# Substitutions in a minibinder against the ribonuclease P protein component

The target was the ribonuclease P protein component from Verrucomicrobiota.

Target sequence: MQKRLRFSKSRRLTLDLEFQRVRTEGSSVRGETLTLGVLKNAEPNAAARAGFITSRRVGSAVVRNRTRRRLREIFRKHQHKISGGVWIVTIATVGAARVTFPALEDEWLRLAERASILAL

Starting minibinder sequence: MSRKEEVLEKLRLLRDIKRANPDFKDLLEDLGVDIDAMIRQVEEAEESDERTIRQGFNFFKFYFNVYLNIKRNQ

Structure prediction before any mutation:
């Protein structure tokens, strides 16, 4: 079994319909290179779920895949802190590919705090 | 101005921003985002259809924040 499956399929947003609900029913917070969309109480008795999006303009397939992997890693590291029932979409701009991993992590955590999705 | 009309003005602004900004346009196309469809939904909604009007506003806010990220990183 792969270690990366700790960010399980049940934790991933996988349908366009789920993304549509976040963008039309949720709220958003804007950072320097990331925008988070959050929908609280999307699945009240489930763990938080996350999706990660980059455009083709961010760079090559290698650059885009690395950026998404970094964002998934950040979510995996901190998912225990996230309130249950939340759906989170993270949209990365080209700037997200230009920052260090710690800077990206710090931005993501600040946005999650501002969105009030971090549990104690 | 009514809340419906305010939301329509914002959605039309977002459409104008899309036309003027190739990086934003490309992102929206990658995501399958159809601003014209959202405008039609709000136009066809009655003023009392608070849910549809709110969905239009949230749609605007979400993608306007995405645009501001793109603009900031130019």

All structures and binding outcomes described here were predicted by computation, and none was measured.

## F62L

The first mutant replaced Phe62, in helix 4 of the binder, with the smaller, aliphatic leucine. The starting design had no reliable placement on the target, so Phe62 had no assignable contacts. The substitution was predicted to be harmful and was discarded. The mutant also lacked a dependable placement, leaving no contacts to explain the loss.

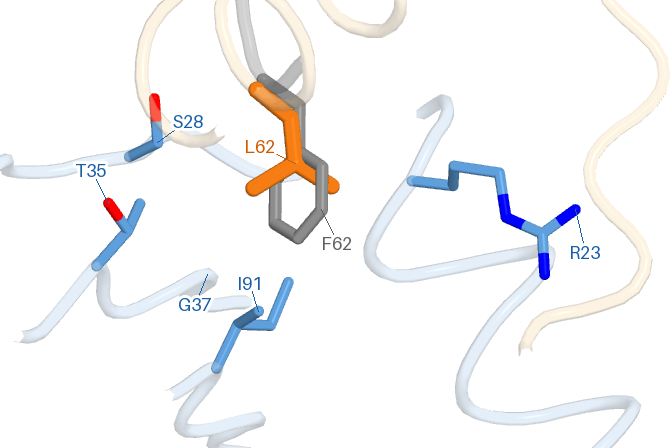
F62L near target Arg23, Ser28 and Ile91, with the old side chain in gray, the new one in orange and target residues in blue. In every panel, a dashed line is a polar contact in that particular model; the text follows the consensus of the predictions, so the two can differ.

## Y63N

The neighbouring binder residue, Tyr63, likewise without defined partners, was changed to asparagine. By the model, binding was about as likely as before, and the starting design remained the parent sequence. Asn63 only grazed Arg23 in a target helix, probably too little contact to anchor the binder.

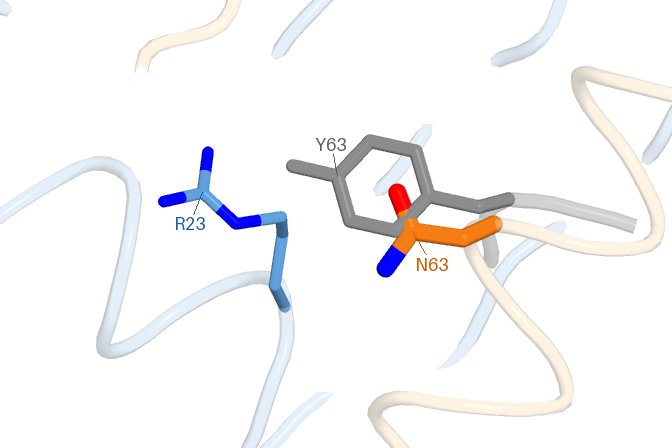
Y63N beside target Arg23.

## V66I

Val66, another helix 4 residue with no established contacts, was lengthened by one carbon to isoleucine. The modelled interaction got weaker, so valine stayed. No trustworthy complex emerged, and the cost of the extra bulk could not be traced to any contact.

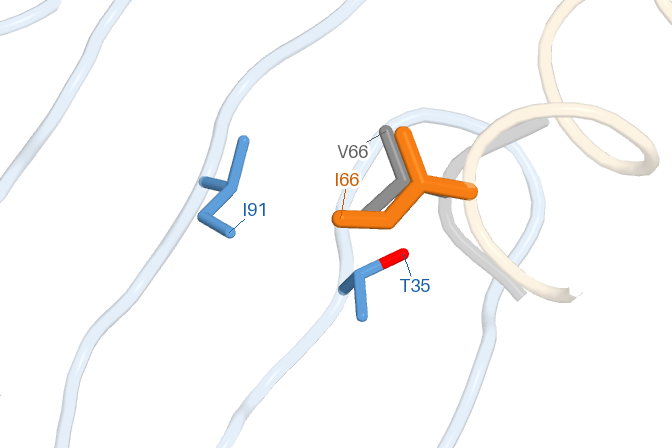
V66I with target Thr35 and Ile91.

## N69M

One turn further along helix 4, the polar Asn69, also without known partners, gave way to methionine. The modelled interface improved, and this mutant became the parent sequence.

The binder now had a defined position. Met69 lay against Arg30, Leu34, Thr35 and Ile91 of the target's strands and Thr33 and Thr93 of the adjoining loops. A flexible, nonpolar side chain can fit against threonine methyl groups and the aliphatic stem of arginine, which probably suited this patch better than an amide that is costly to strip of water.

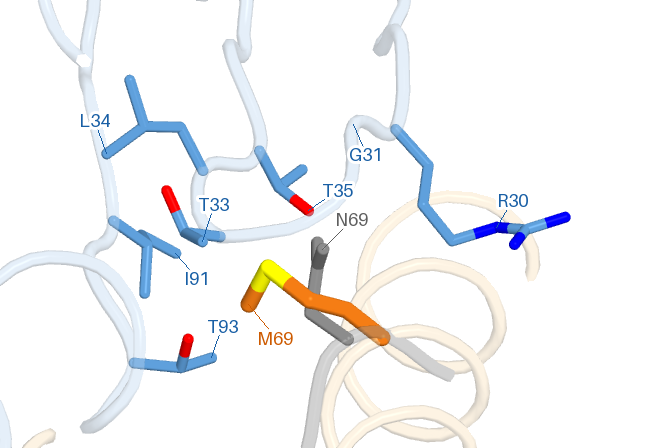
N69M among target Arg30, Thr33, Leu34, Thr35, Ile91 and Thr93.

## D23P

In binder helix 2, Asp23 rested against target Arg57 and formed a salt bridge with it. When it was replaced by proline, the modelled interface deteriorated sharply, and the mutant was rejected. The binder could no longer be placed reliably. Proline lacks an amide hydrogen and restricts the backbone, so a second one directly after binder Pro22 may have distorted the helix.

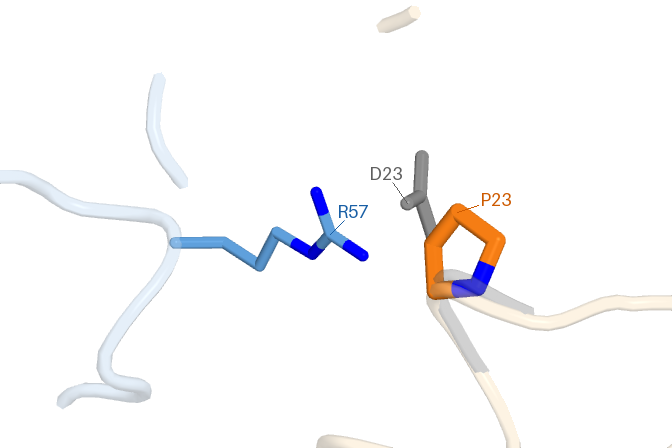
D23P near target Arg57, with the mutant laid onto the parent's pose.

## M69T

Binder Met69, which spanned the target patch from Arg30 to Ile91, was shortened to threonine. The change was predicted to be harmless but offered no gain, and methionine was retained.

Thr69 still touched target Thr33, Leu34 and Thr93 and formed a hydrogen bond with Thr35, while binder Asn73 gained one to target Thr93. These polar contacts plausibly offset the lost packing against target Arg30 and Ile91.

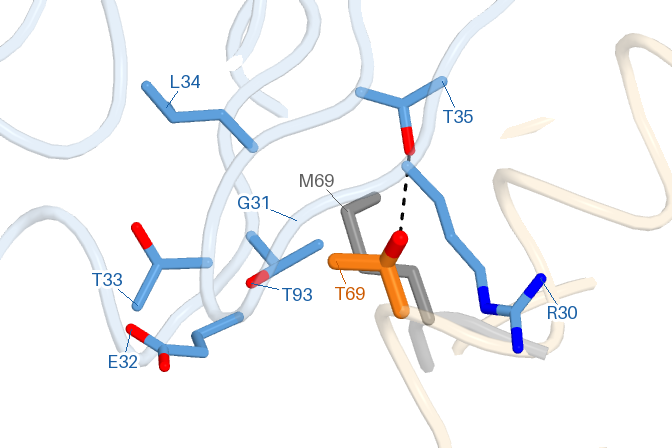
M69T with target Arg30, Thr33, Leu34, Thr35 and Thr93.

## L68F

Leu68 of binder helix 4, which leaned on target Arg30, was exchanged for phenylalanine. This mutant was less likely to bind, by the model, and was set aside. It had no well-defined binding mode. Although aromatic rings can stack on arginine, the larger, stiffer side chain may not have fitted where leucine did.

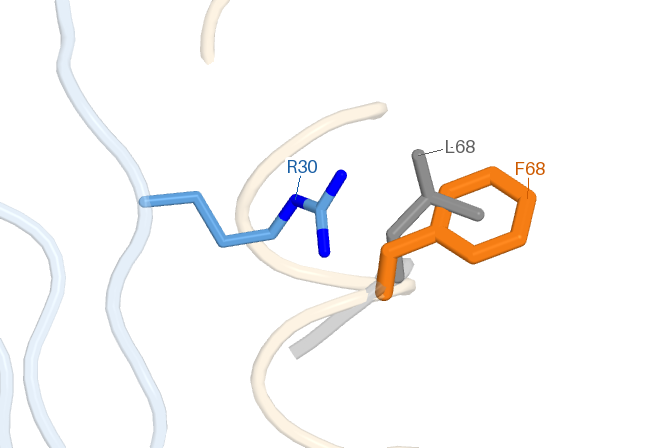
L68F beside target Arg30, with the mutant superimposed on the parent's pose.

## Q55S

Serine was substituted for Gln55, which sat early in binder helix 4 against target Thr24. The modelled interaction was essentially unchanged, and the parent sequence was kept. Ser55 scarcely reached target Thr24, while binder Asn65 gained a hydrogen bond to target Arg30. Either the glutamine contributed little or the new bond made up for it.

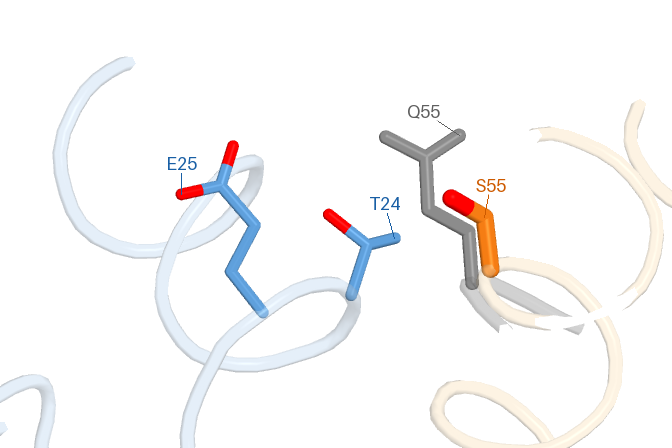
Q55S with target Thr24 and Glu25.

## N65F

Binder Asn65 formed a hydrogen bond with Ser28 and lay against Arg30, both in a target strand. Phenylalanine in its place weakened the modelled interaction and was not adopted. The binder's position became uncertain, perhaps because a bulky ring unable to form that hydrogen bond now faced polar groups.

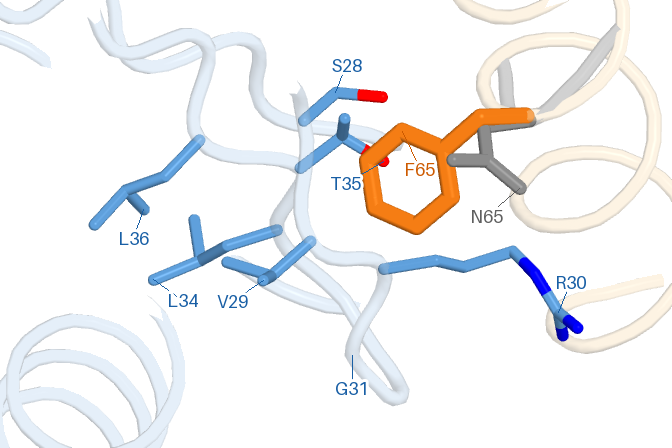
N65F near target Ser28, Val29 and Arg30, with the mutant laid onto the parent's pose.

## D30E

Asp30 of binder helix 2, which touched target Arg56 and formed a salt bridge with it, was extended to glutamate. The modelled interaction got stronger, and the parent sequence now carried N69M/D30E.

Glu30 lay against target Ser55 and traded the salt bridge for a hydrogen bond to the backbone of Arg56. Binder Asn65 also gained a hydrogen bond to target Arg30. The extra methylene probably let the carboxylate reach the main chain, a less mobile partner than an arginine side chain.

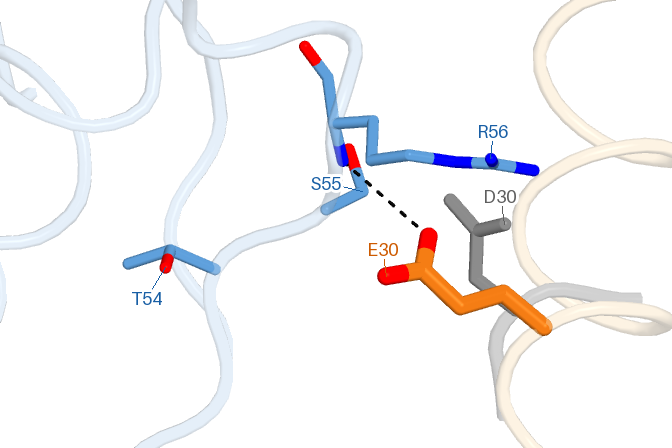
D30E with target Thr54, Ser55 and Arg56.

## V66N

Binder Val66, now in light contact with target Thr35 and Ile91, was changed to asparagine. The model made this mutant far less likely to bind, and it was dropped. No reliable complex remained. Despite its modest contacts, valine may have filled a snug nonpolar space, which would account for the poor results with both the polar asparagine and the larger isoleucine.

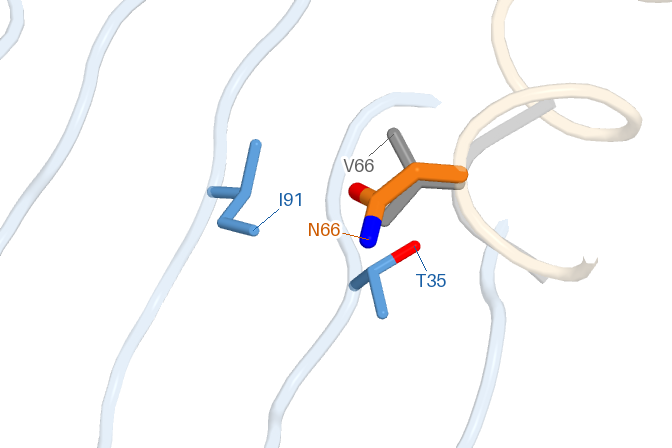
V66N with target Thr35 and Ile91.

## E30Y

Tyrosine was introduced in place of binder Glu30, the partner of target Ser55 and the Arg56 backbone. The substitution was predicted to be very harmful, so glutamate remained. The binder lost its defined placement. A large, neutral ring presumably could not reproduce the interactions that either acidic residue made with this positively charged segment.

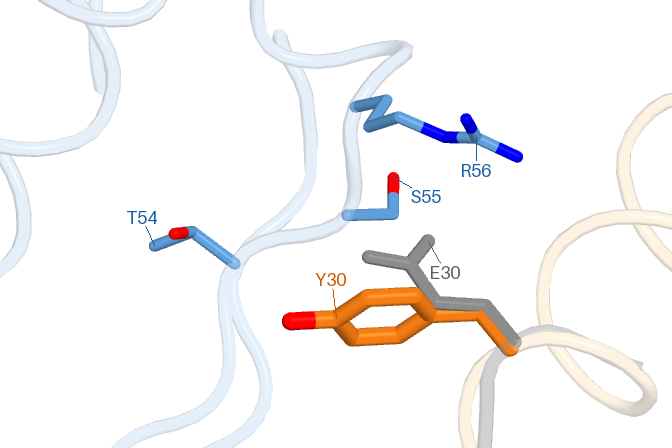
E30Y near target Thr54, Ser55 and Arg56, with the mutant overlaid on the parent's pose.

## D23A

Binder Asp23, still packed and ion-paired with target Arg57, was trimmed to alanine. Binding became more likely, by the model, giving the parent sequence N69M/D30E/D23A.

Ala23 stayed against target Arg57 without the salt bridge. Elsewhere, binder Leu31 met target Phe19, and binder Arg72 met target Glu32. Alanine favors helices and may have helped helix 2 settle onto the target. The earlier result with proline therefore probably reflected backbone geometry more than the loss of charge.

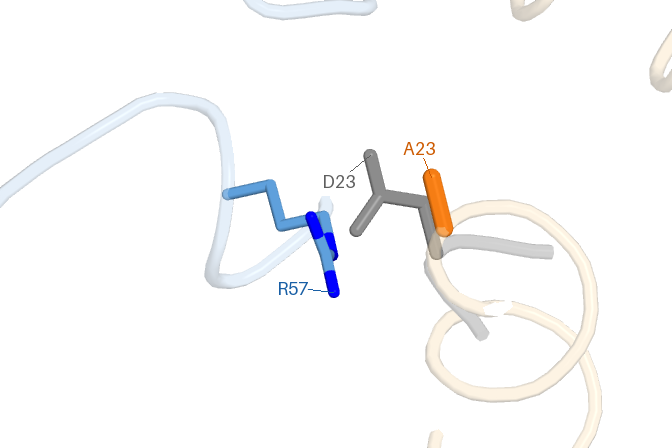
D23A beside target Arg57.

## P22E

The adjacent binder residue, Pro22, which only brushed target Arg57, became glutamate. The modelled interface neither improved nor deteriorated, and proline was kept. Glu22 made equally marginal contact and formed no salt bridge, suggesting that an opposite charge adds little from the rim of the interface.

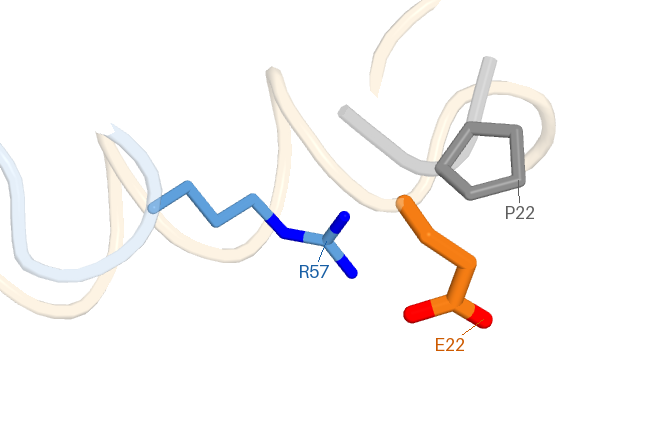
P22E beside target Arg57.

## Y63M

Binder Tyr63, which by now lay along target Arg23 and formed a hydrogen bond with it, was replaced by methionine. This was predicted to be helpful, and the parent sequence became N69M/D30E/D23A/Y63M.

Met63 itself only skimmed target Phe19 and Arg23. However, binder Val33 gained packing against target Arg23, as did binder Phe62 against target Val22, while binder Arg72 parted from target Glu32. The benefit was probably indirect, with removal of the rigid ring letting neighbours close in on the target helix. Asparagine had brought no such gain, but it was tried before the binder had a settled position.

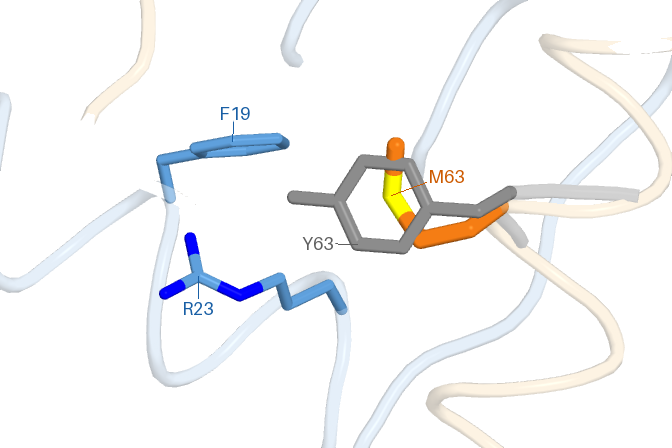
Y63M with target Phe19 and Arg23.

## F62E

Binder Phe62 was nestled between Phe19, Val22 and Arg23 of the target helix and Ser28, Gly37 and Ile91 of its strands. With glutamate substituted, the modelled interaction got much weaker, and the mutant was discarded.

The binder adopted a different pose, in which Glu62 touched target Leu39. Burying a carboxylate in the original, largely nonpolar pocket was probably too costly. Together with the leucine result, this suggested a need for a large aromatic side chain.

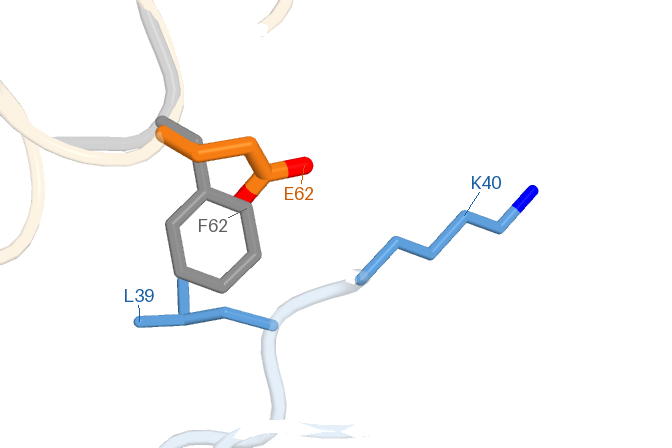
F62E near target Leu39 and Lys40, with the parent binder laid onto the new pose.

## S2T

Ser2, in the loop at the binder's amino terminus, had no persistent target contact and was changed to threonine. The substitution was predicted to be neutral and was not carried forward. Thr2 found no steady partner either, as expected for a conservative change away from the interface.

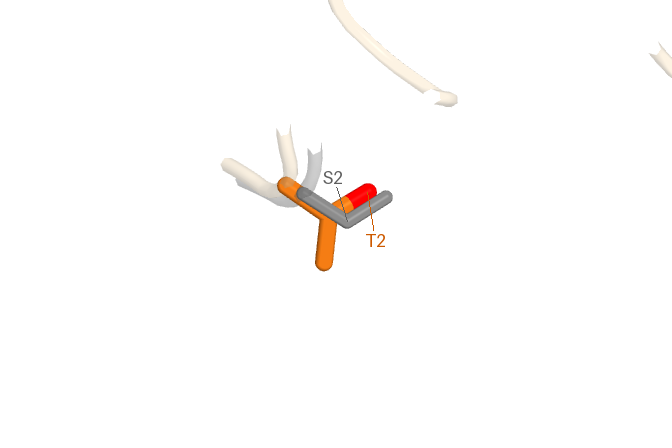
S2T, with no target residue close enough to be drawn.

## N65D

Binder Asn65, now hydrogen-bonded to target Ser28 and Arg30, was converted to the similarly shaped aspartate. The modelled interaction held at about the same strength, leaving the parent sequence unchanged.

Asp65 preserved the bond to target Ser28 and the packing against Arg30, with which it now formed a salt bridge. Set beside the phenylalanine result, this implied that small size and hydrogen bonding mattered more here than charge.

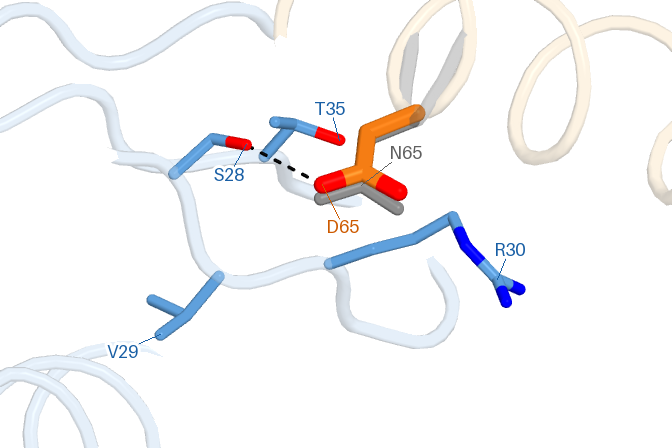
N65D with target Ser28, Val29, Arg30 and Thr35.

## L27Y

Leu27 of binder helix 2, which rested on Ser55 in a target loop, was replaced by tyrosine. The modelled interface deteriorated, and leucine was retained.

Tyr27 kept that packing and added hydrogen bonds to target Ser55 and the backbone of Ala92, while binder Asn73 gained one to target Thr93. These contacts did not explain the loss, although accommodating the ring and burying its hydroxyl may have cost more than the bonds returned.

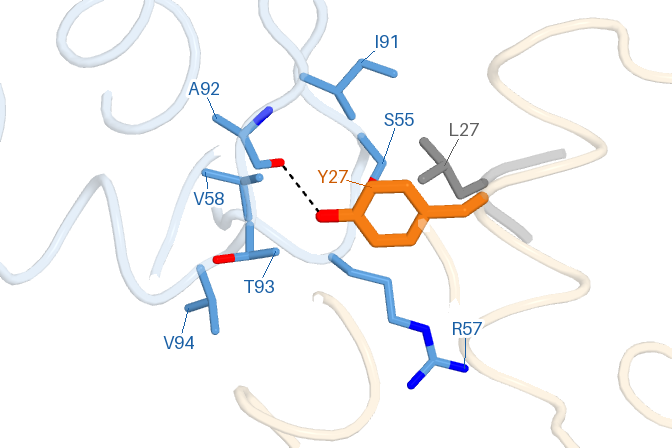
L27Y among target Ser55, Arg57, Ala92 and Thr93.

## The N69M/D30E/D23A/Y63M design

The best design combined N69M/D30E/D23A/Y63M. By the model, it was far more likely to bind than the starting design, and its interface was predicted with confidence.

Final sequence: MSRKEEVLEKLRLLRDIKRANPAFKDLLEELGVDIDAMIRQVEEAEESDERTIRQGFNFFKFMFNVYLMIKRNQ

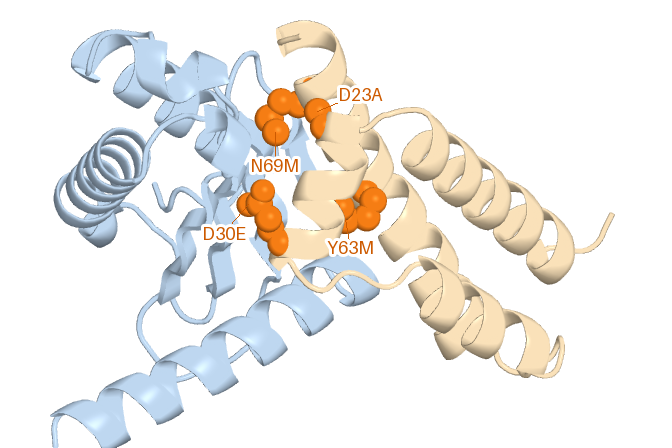
The final complex, with the target in pale blue, the binder in pale orange and side chains that differ from the start as orange spheres.

The predictions favored a binder that laid nonpolar side chains from helix 4 across the target's strands and adjacent helix. Binder position 62 called for phenylalanine, in the pocket lined by target Phe19, Val22 and Ile91, and position 66 for the compact valine. At position 69, methionine covered the patch around target Leu34 and Thr35, although threonine served about as well. Flexible methionine was preferred to tyrosine at 63. Near target Ser28 and Arg30, the model favored a small hydrogen-bonding residue, asparagine or aspartate, at binder position 65 and leucine at 68.

Binder helix 2 engaged the target segment from Ser55 to Arg57. Here the predictions favored glutamate at 30 to reach the target backbone, leucine at 27 and alanine at 23, while binder Asp26 supplied a salt bridge to target Arg57. Binder positions 2, 22 and 55 tolerated the substitutions tried.

The changes to avoid, by the model, were proline at 23, aromatic rings at 27, 30, 65 or 68, and charged or polar groups at 62 or 66, where even conservative nonpolar replacements were unfavorable. Overall, the predictions rewarded side chains of fitting size and shape more consistently than added hydrogen bonds or salt bridges.